Nanobody mutations at a plant O-methyltransferase dimerisation domain

A single lysine projects from a helix in the middle of the site, flanked by leucine and valine, with a loop phenylalanine nearby. This surface belongs to the target, a plant O-methyltransferase dimerisation domain-containing protein from Pentapetalae. All structures and outcomes described here were computed, and none was measured.

Target sequence: MELINEESASELLQAQTHVWNHIFNFINSMTLKCAVQLGIPDVIHKHGKPMTLSELVSSLPIHPSKTQYVHRLMRVLVHSGFFSQQNLDGVHSQDQAYFLTPIHSSPSQG

Starting nanobody, numbered sequentially rather than by an antibody scheme: QVQLVESGGGLVQAGGSLRLSCAASGSSLSFALMGWYRQAPGKQRELVAAILSKKVYGYADSVKGRFTLSRDNAKNTVYLQMNSLKPEDTAVYYCNVVTRDDYWGQGTQVTVSS

Computed backbone of the complex, before any changes:
């Protein structure tokens, strides 16, 4: 039995749920709209395999100076469960790749 | 281009139910973000719920447990099942479909009488 009583555990769970809903309501309506309007889900789906930030930015109709915005956008979307990321087997840790979260993602087609 | 057809609004007593429908037609709908907003008199338009693929997001706290958003991908139609309706749910409900462009329905009135 943990030291937290049932009322305290319920309050903690409710606070965590409220924080997640708050994040979704404040940023997700604009963040998700932005990602869809940029074509990010379509581009990643068409790519057919995990897609690096560099590949993603190169495929979007955006100015290269906006790369950091895309990076921050994808961080929010990964945290929210829309996308997943993985390290590529390679030299650089910043060579992470994005793919659609498994409940929606398709395997790569050859 | 995307075209939207909304239906299902109307007048209902408190505690009743309504089901809103929004059928989208056009190209590039596979990864469309689809959902419902509402605007009560004198208030700003607010997100009720949205769905991308099979995952629903953004249920407003005031509607959780009472409203359910679902999507029929074959028909590109989203449904908002509204149960246990309250007078404060009275608003114009707008279908929203986001592709490369942001599309809005004409709005459908929902009126919940006490």
């Amino acid at each position: 039995m943990e030291l937290i009583n049932e009322e305290s555990a319920s309050e903690l769970l409710q606070a965590q749920t409220h924080v997640w809903n708050h994040i979704f309501n404040f940023i997700n309506s604009m963040t998700l709209k932005c990602a869809v309007q940029l074509g990010i889900p379509d581009v990643i789906h068409k790519h057919g395999k995990p897609m690096t930030l560099s590949e993603l930015v190169s495929s979007l109709p955006i100015h290269p100076s906006k790369t950091q915005y895309v990076h921050r956008l994808m961080r929010v979307l990964v945290h929210s469960g829309f996308f997943s990321q993985q390290n590529l087997d390679g030299v650089h840790s910043q060579d992470q790749a994005y793919f659609l979260t498994p409940i929606h993602s398709s395997p790569s087609q050859g | 281009q995307v075209q939207l057809v909304e239906s299902g609004g109307g007048l209902v007593q408190a505690g009743g139910s309504l089901r809103l429908s929004c059928a989208a037609s056009g190209s590039s709908l596979s990864f469309a973000l689809m959902g419902w907003y509402r605007q009560a008199p004198g208030k700003q338009r607010e997100l009720v719920a949205a769905i991308l693929s099979k995952k629903v997001y953004g249920y407003a706290d005031s509607v959780k447990g009472r409203f359910t958003l679902s999507r029929d991908n074959a028909k590109n139609t989203v449904y908002l099942q509204m149960n246990s309706l309250k007078p404060e749910d009275t608003a114009v409900y707008y279908c929203n479909v986001v592709t490369r462009d942001d599309y809005w329905g004409q709005g459908t009135q929902v009126t919940v009488s006490s």

In the starting model, the binder's CDR1 lay against the target's Leu32, Lys33 and a patch around Pro41, while CDR2 reached target Val36 and Phe82, and CDR3 met target Lys33, Val36 and Gln37. Each trial mutated the current lead, initially this design, and was compared with it. Mutated positions are always the binder's.

Trial 1. Tyr57→Phe removed the hydroxyl from a CDR2 ring that rested on target Phe82. The variant performed about as well as the current lead in silico and was not kept. Phenylalanine retained that contact and added target Leu32, suggesting that the hydroxyl contributed little.

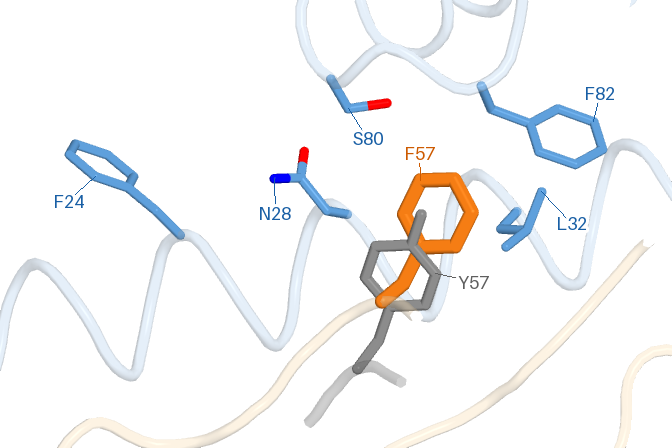
Tyr57→Phe near target Leu32 and Phe82, with the old side chain in gray, the new in orange and target residues in blue. Dashes in these pictures mark polar contacts in a single prediction; only those that persist from model to model count as bonds in the text.

Trial 2. Arg100→Gly/Asp101→Asn/Asp102→Ala neutralised a stretch of CDR3. Arg100 and Asp101 had only grazed the target around Gln37, whereas Asp102 formed a salt bridge with target Lys33. The variant underperformed severely in silico, and no reliable binding arrangement emerged. Losing the salt bridge was a plausible cause, but the mutations were not tested separately.

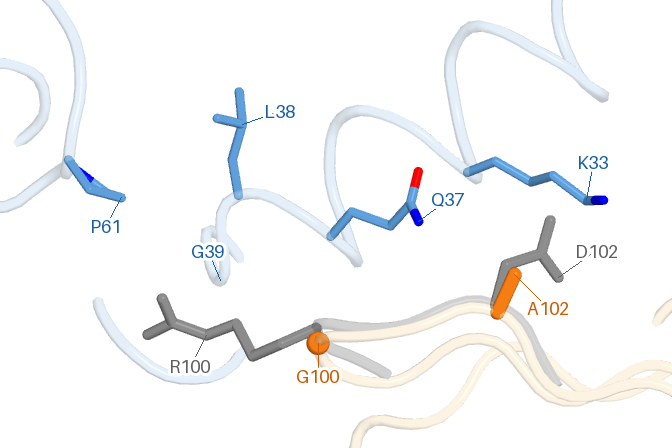
Arg100→Gly and Asp102→Ala, laid onto the earlier design's pose, near target Lys33, Gln37 and Gly39.

Trial 3. Ser53→Asn enlarged a CDR2 residue that had no consistent contact with the target. The mutation was predicted to boost binding, and the variant became the current lead. Asparagine just reached target Leu100, Thr101 and Ile103. Binder Lys55, Tyr57 and Asp61 also gained contacts, with target Phe82, Ser29 and Asn21 respectively, so the benefit may have come from a resettling of the interface.

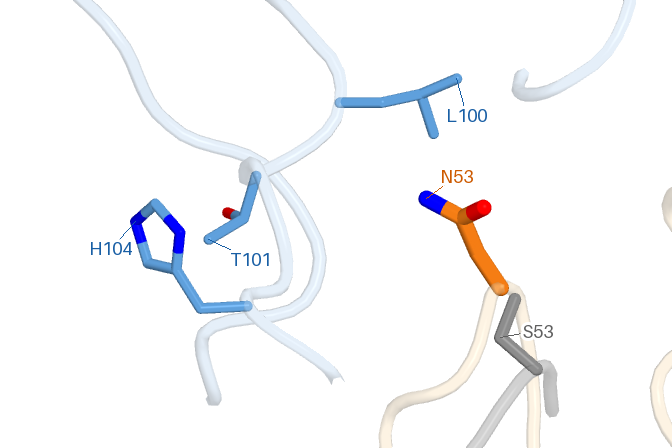
Ser53→Asn beside target Leu100, Thr101 and His104.

Trial 4. Phe31→Gly removed the CDR1 side chain that covered target Pro41, Asp42, His45 and Leu100. This design underperformed in silico. Glycine merely brushed target Val36, and leaving the patch uncovered probably explained the loss.

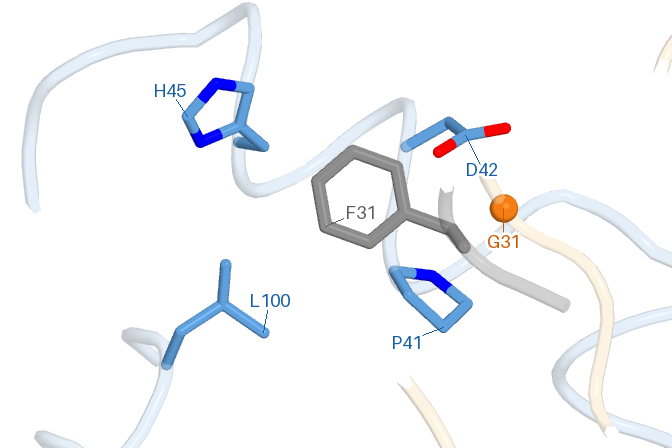
Phe31→Gly opposite target Pro41, Asp42, His45 and Leu100.

Trial 5. Thr99→Ile replaced a small polar CDR3 residue at the fringe of target Val36 and Gln37. Binding was predicted to diminish. Isoleucine remained just as peripheral, while binder Tyr57 lost target Leu32 and binder Asp61 lost its hydrogen bond to target Asn21, hinting at a shifted pose.

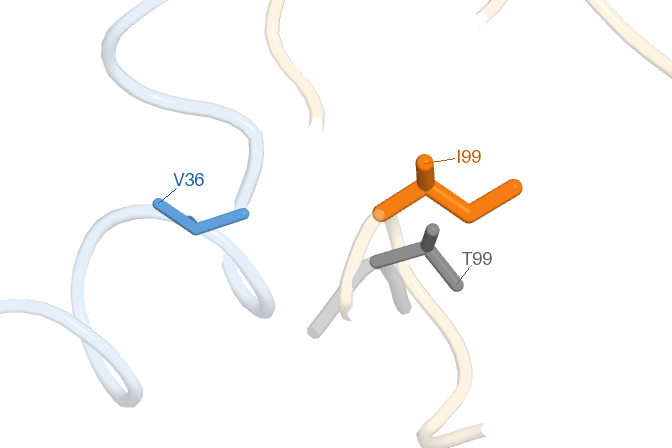
Thr99→Ile near target Val36.

Trial 6. Phe31→Ala left a methyl group where the ring had spanned target Pro41, Asp42, His45 and Leu100. The variant underperformed the current lead in silico. Alanine held the first two contacts but lost the others, and new packing by neighbouring binder residues apparently could not compensate.

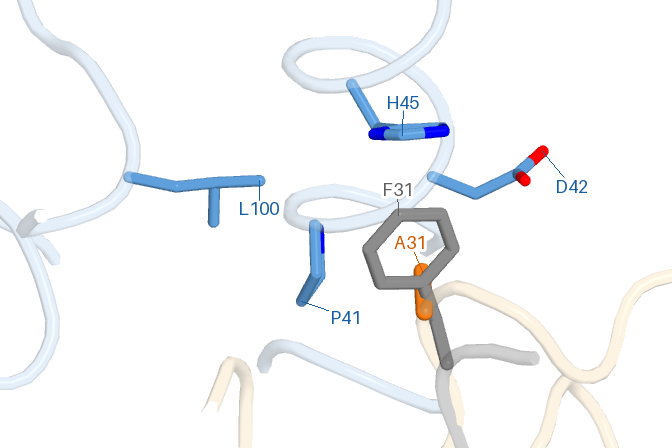
Phe31→Ala facing target Pro41, Asp42, His45 and Leu100.

Trial 7. Thr99→Leu placed another hydrophobic side chain at the position skirting target Val36 and Gln37. It was predicted to diminish binding. Leucine made the same faint contacts, which offered no explanation. Since isoleucine also fared poorly, threonine's small size or hydroxyl may have suited the loop.

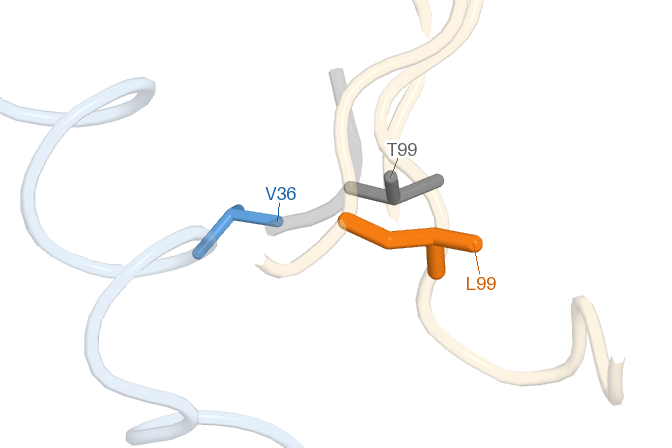
Thr99→Leu near target Val36.

Trial 8. Asn96→Trp, at the base of CDR3, replaced a hydrogen-bond partner of target Lys33. The design underperformed in silico. Tryptophan lay against the lysine without that bond, and a bulky ring was probably a poor substitute for a small polar group beside the charge.

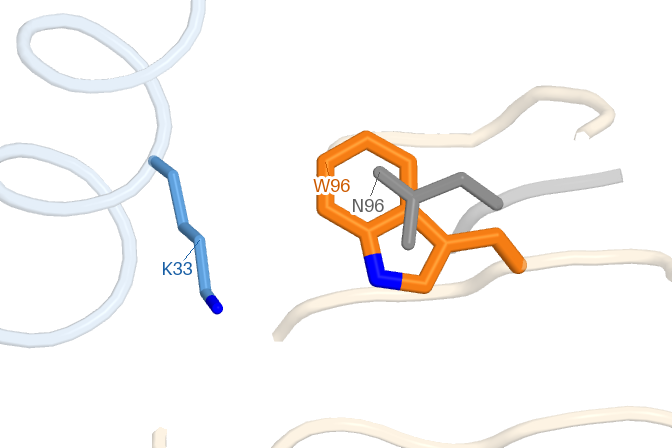
Asn96→Trp beside target Lys33.

Trial 9. Asn53→Arg/Tyr57→Phe/Asp102→Glu altered both CDR2 and CDR3. Asn53 had grazed target Leu100, Thr101 and Ile103, Tyr57 had rested on target Ser29, Leu32 and Phe82, and Asp102 had paired with target Lys33. The combination outperformed the current lead in silico and replaced it.  Arginine lay along target Leu100 and Ile103 and hydrogen-bonded to the Thr101 backbone, while phenylalanine added target Asn28. Glutamate kept the salt bridge and also packed against the lysine, although binder Asn96 lost its bond there. The longer side chains may have helped, but no single mutation could be credited.

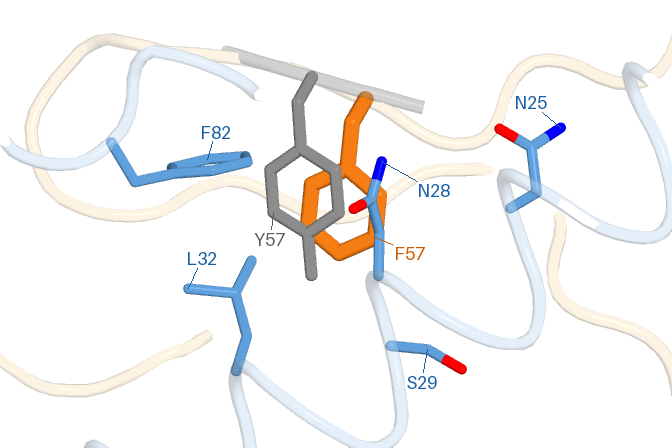
Tyr57→Phe among target Asn28, Ser29, Leu32 and Phe82.

Trial 10. Leu52→Phe enlarged a CDR2 residue seated on target Leu32, Val36 and Phe82. The mutation was predicted to boost binding and was carried forward in the current lead. The ring kept those contacts and extended to target Pro41, probably filling this hydrophobic surface more completely. Binder Tyr59 also gained a backbone hydrogen bond to target Asn25.

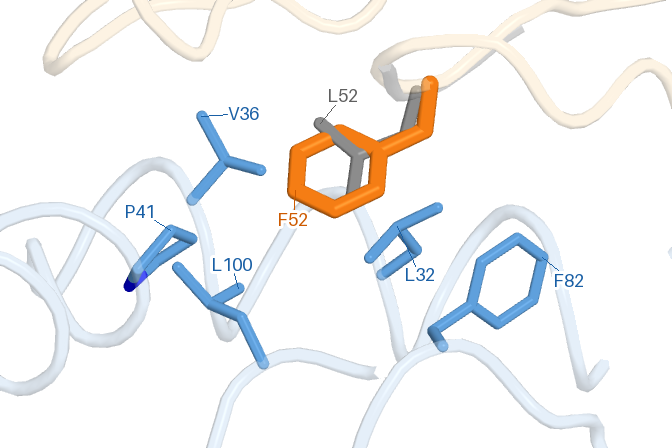
Leu52→Phe among target Leu32, Val36, Pro41 and Phe82.

Trial 11. Val98→Leu lengthened a CDR3 side chain lying against target Lys33, Val36 and Gln37. Predicted binding diminished. Leucine touched the same residues, but the bond from binder Tyr59 to target Asn25 disappeared, so the extra bulk may have nudged the nanobody out of position.

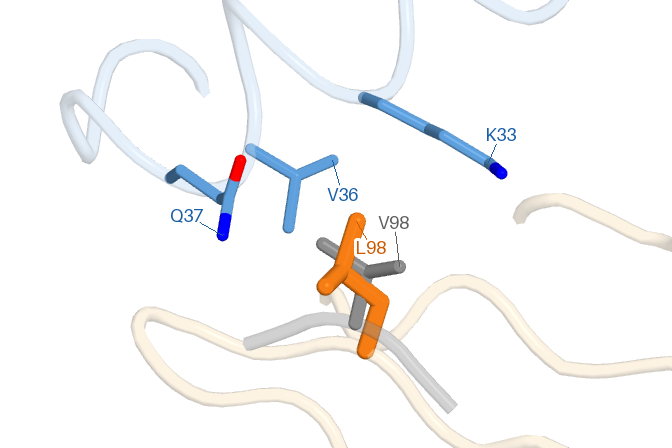
Val98→Leu against target Lys33, Val36 and Gln37.

Trial 12. Phe57→Pro replaced the ring covering target Asn28, Ser29, Leu32 and Phe82. The variant underperformed by a wide margin in silico. Proline made no lasting contact, and binder Asp61 lost a hydrogen bond to target His18. Besides removing the packing, proline may have distorted the CDR2 backbone.

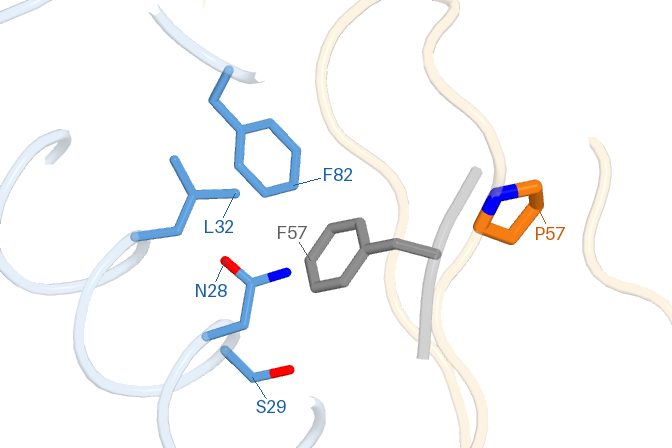
Phe57→Pro opposite target Asn28, Ser29, Leu32 and Phe82.

Trial 13. Gly58→Ser added a side chain where CDR2 passed lightly over target Asn25. The mutation was predicted to diminish binding. Serine's contact was equally marginal, so the interface did not account for the result, though glycine's backbone freedom may have mattered.

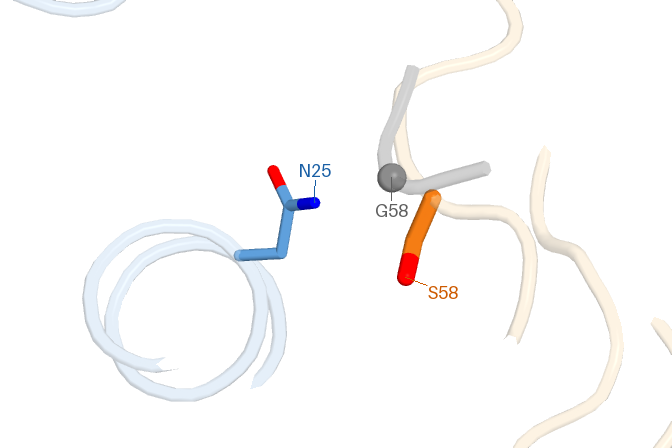
Gly58→Ser near target Asn25.

Trial 14. Lys55→Ile removed the charge from a CDR2 residue leaning on target Phe82. Predicted binding was essentially unchanged, and the current lead stood. Isoleucine made the same contact, implying that the hydrocarbon portion of the lysine sufficed.

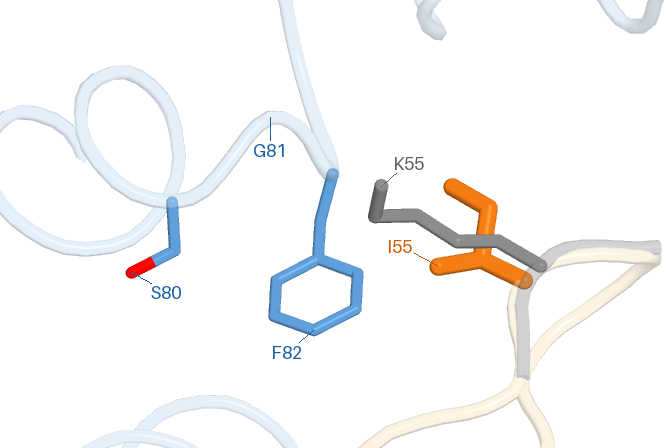
Lys55→Ile beside target Ser80, Gly81 and Phe82.

Trial 15. Phe31→Leu put an aliphatic side chain in place of the ring on target Pro41, Asp42, His45 and Leu100. The variant roughly matched the current lead in silico and was not adopted. Leucine kept all but Leu100, which binder Phe52 picked up, and binder Arg100 formed a salt bridge with target Asp42. Considered alongside glycine and alanine, this suggested a need for hydrophobic bulk more than aromaticity.

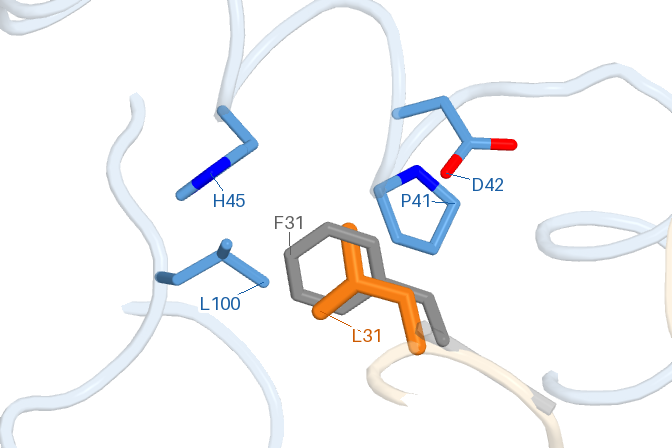
Phe31→Leu against target Pro41, Asp42, His45 and Leu100.

Trial 16. Lys55→Arg kept the positive charge of the residue resting on target Phe82. It made little difference to predicted binding, so lysine was retained. Arginine preserved the packing and added a hydrogen bond to the backbone of target Ser80, which was perhaps too exposed to solvent to help.

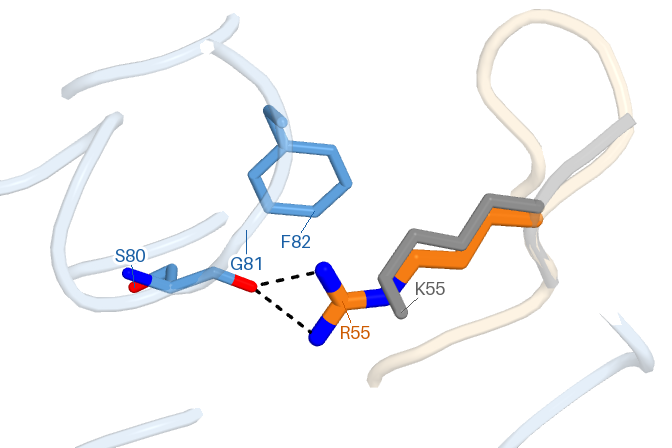
Lys55→Arg beside target Ser80, Gly81 and Phe82.

Trial 17. Phe57→Leu substituted a smaller hydrophobic group for the ring on target Asn28, Ser29, Leu32 and Phe82. This design underperformed in silico. Leucine no longer reached Asn28, while binder Tyr37 lost its hydrogen bond to target Lys33 and binder Val98 lost target Val36. A broad, flat ring appeared to fit this surface better.

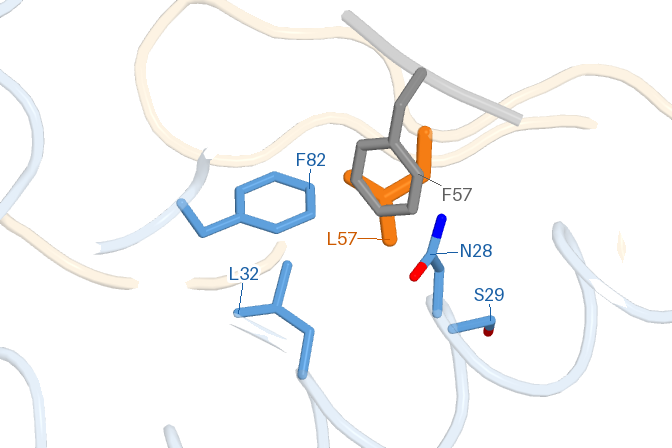
Phe57→Leu among target Asn28, Ser29, Leu32 and Phe82.

The best design overall came from trial 10 and carried Leu52→Phe/Ser53→Arg/Tyr57→Phe/Asp102→Glu. It far outperformed the starting nanobody in silico, and its interface was predicted with confidence.

Final sequence: QVQLVESGGGLVQAGGSLRLSCAASGSSLSFALMGWYRQAPGKQRELVAAIFRKKVFGYADSVKGRFTLSRDNAKNTVYLQMNSLKPEDTAVYYCNVVTRDEYWGQGTQVTVSS

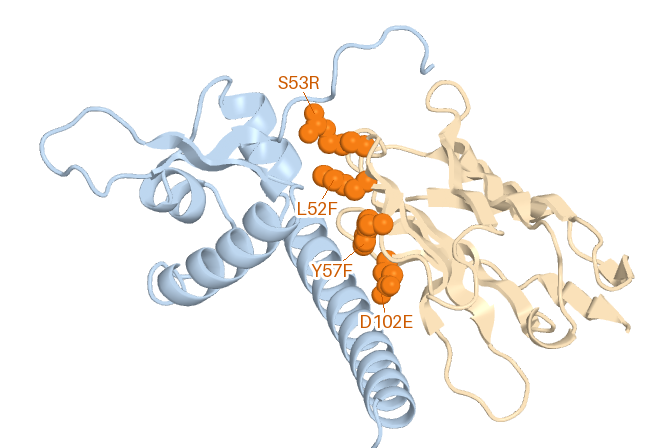
The final complex, with the target in pale blue, the binder in pale orange and side chains that differ from the start as orange spheres.

For this target, the predictions favored aromatic rings at binder positions 52 and 57, covering target Leu32, Val36 and Phe82, and a large hydrophobic residue at position 31, over target Pro41 and His45. Target Lys33 was best served by an acidic partner at binder position 102, and arginine at 53 reached target Leu100, Thr101 and Ile103, although the evidence for both came from combined mutations. Position 55 accepted lysine, arginine or isoleucine. The predictions disfavored small residues at 31, leucine and especially proline at 57, neutralising CDR3 positions 100 to 102 together, and the larger side chains tried in place of binder Gly58, Asn96, Val98 and Thr99.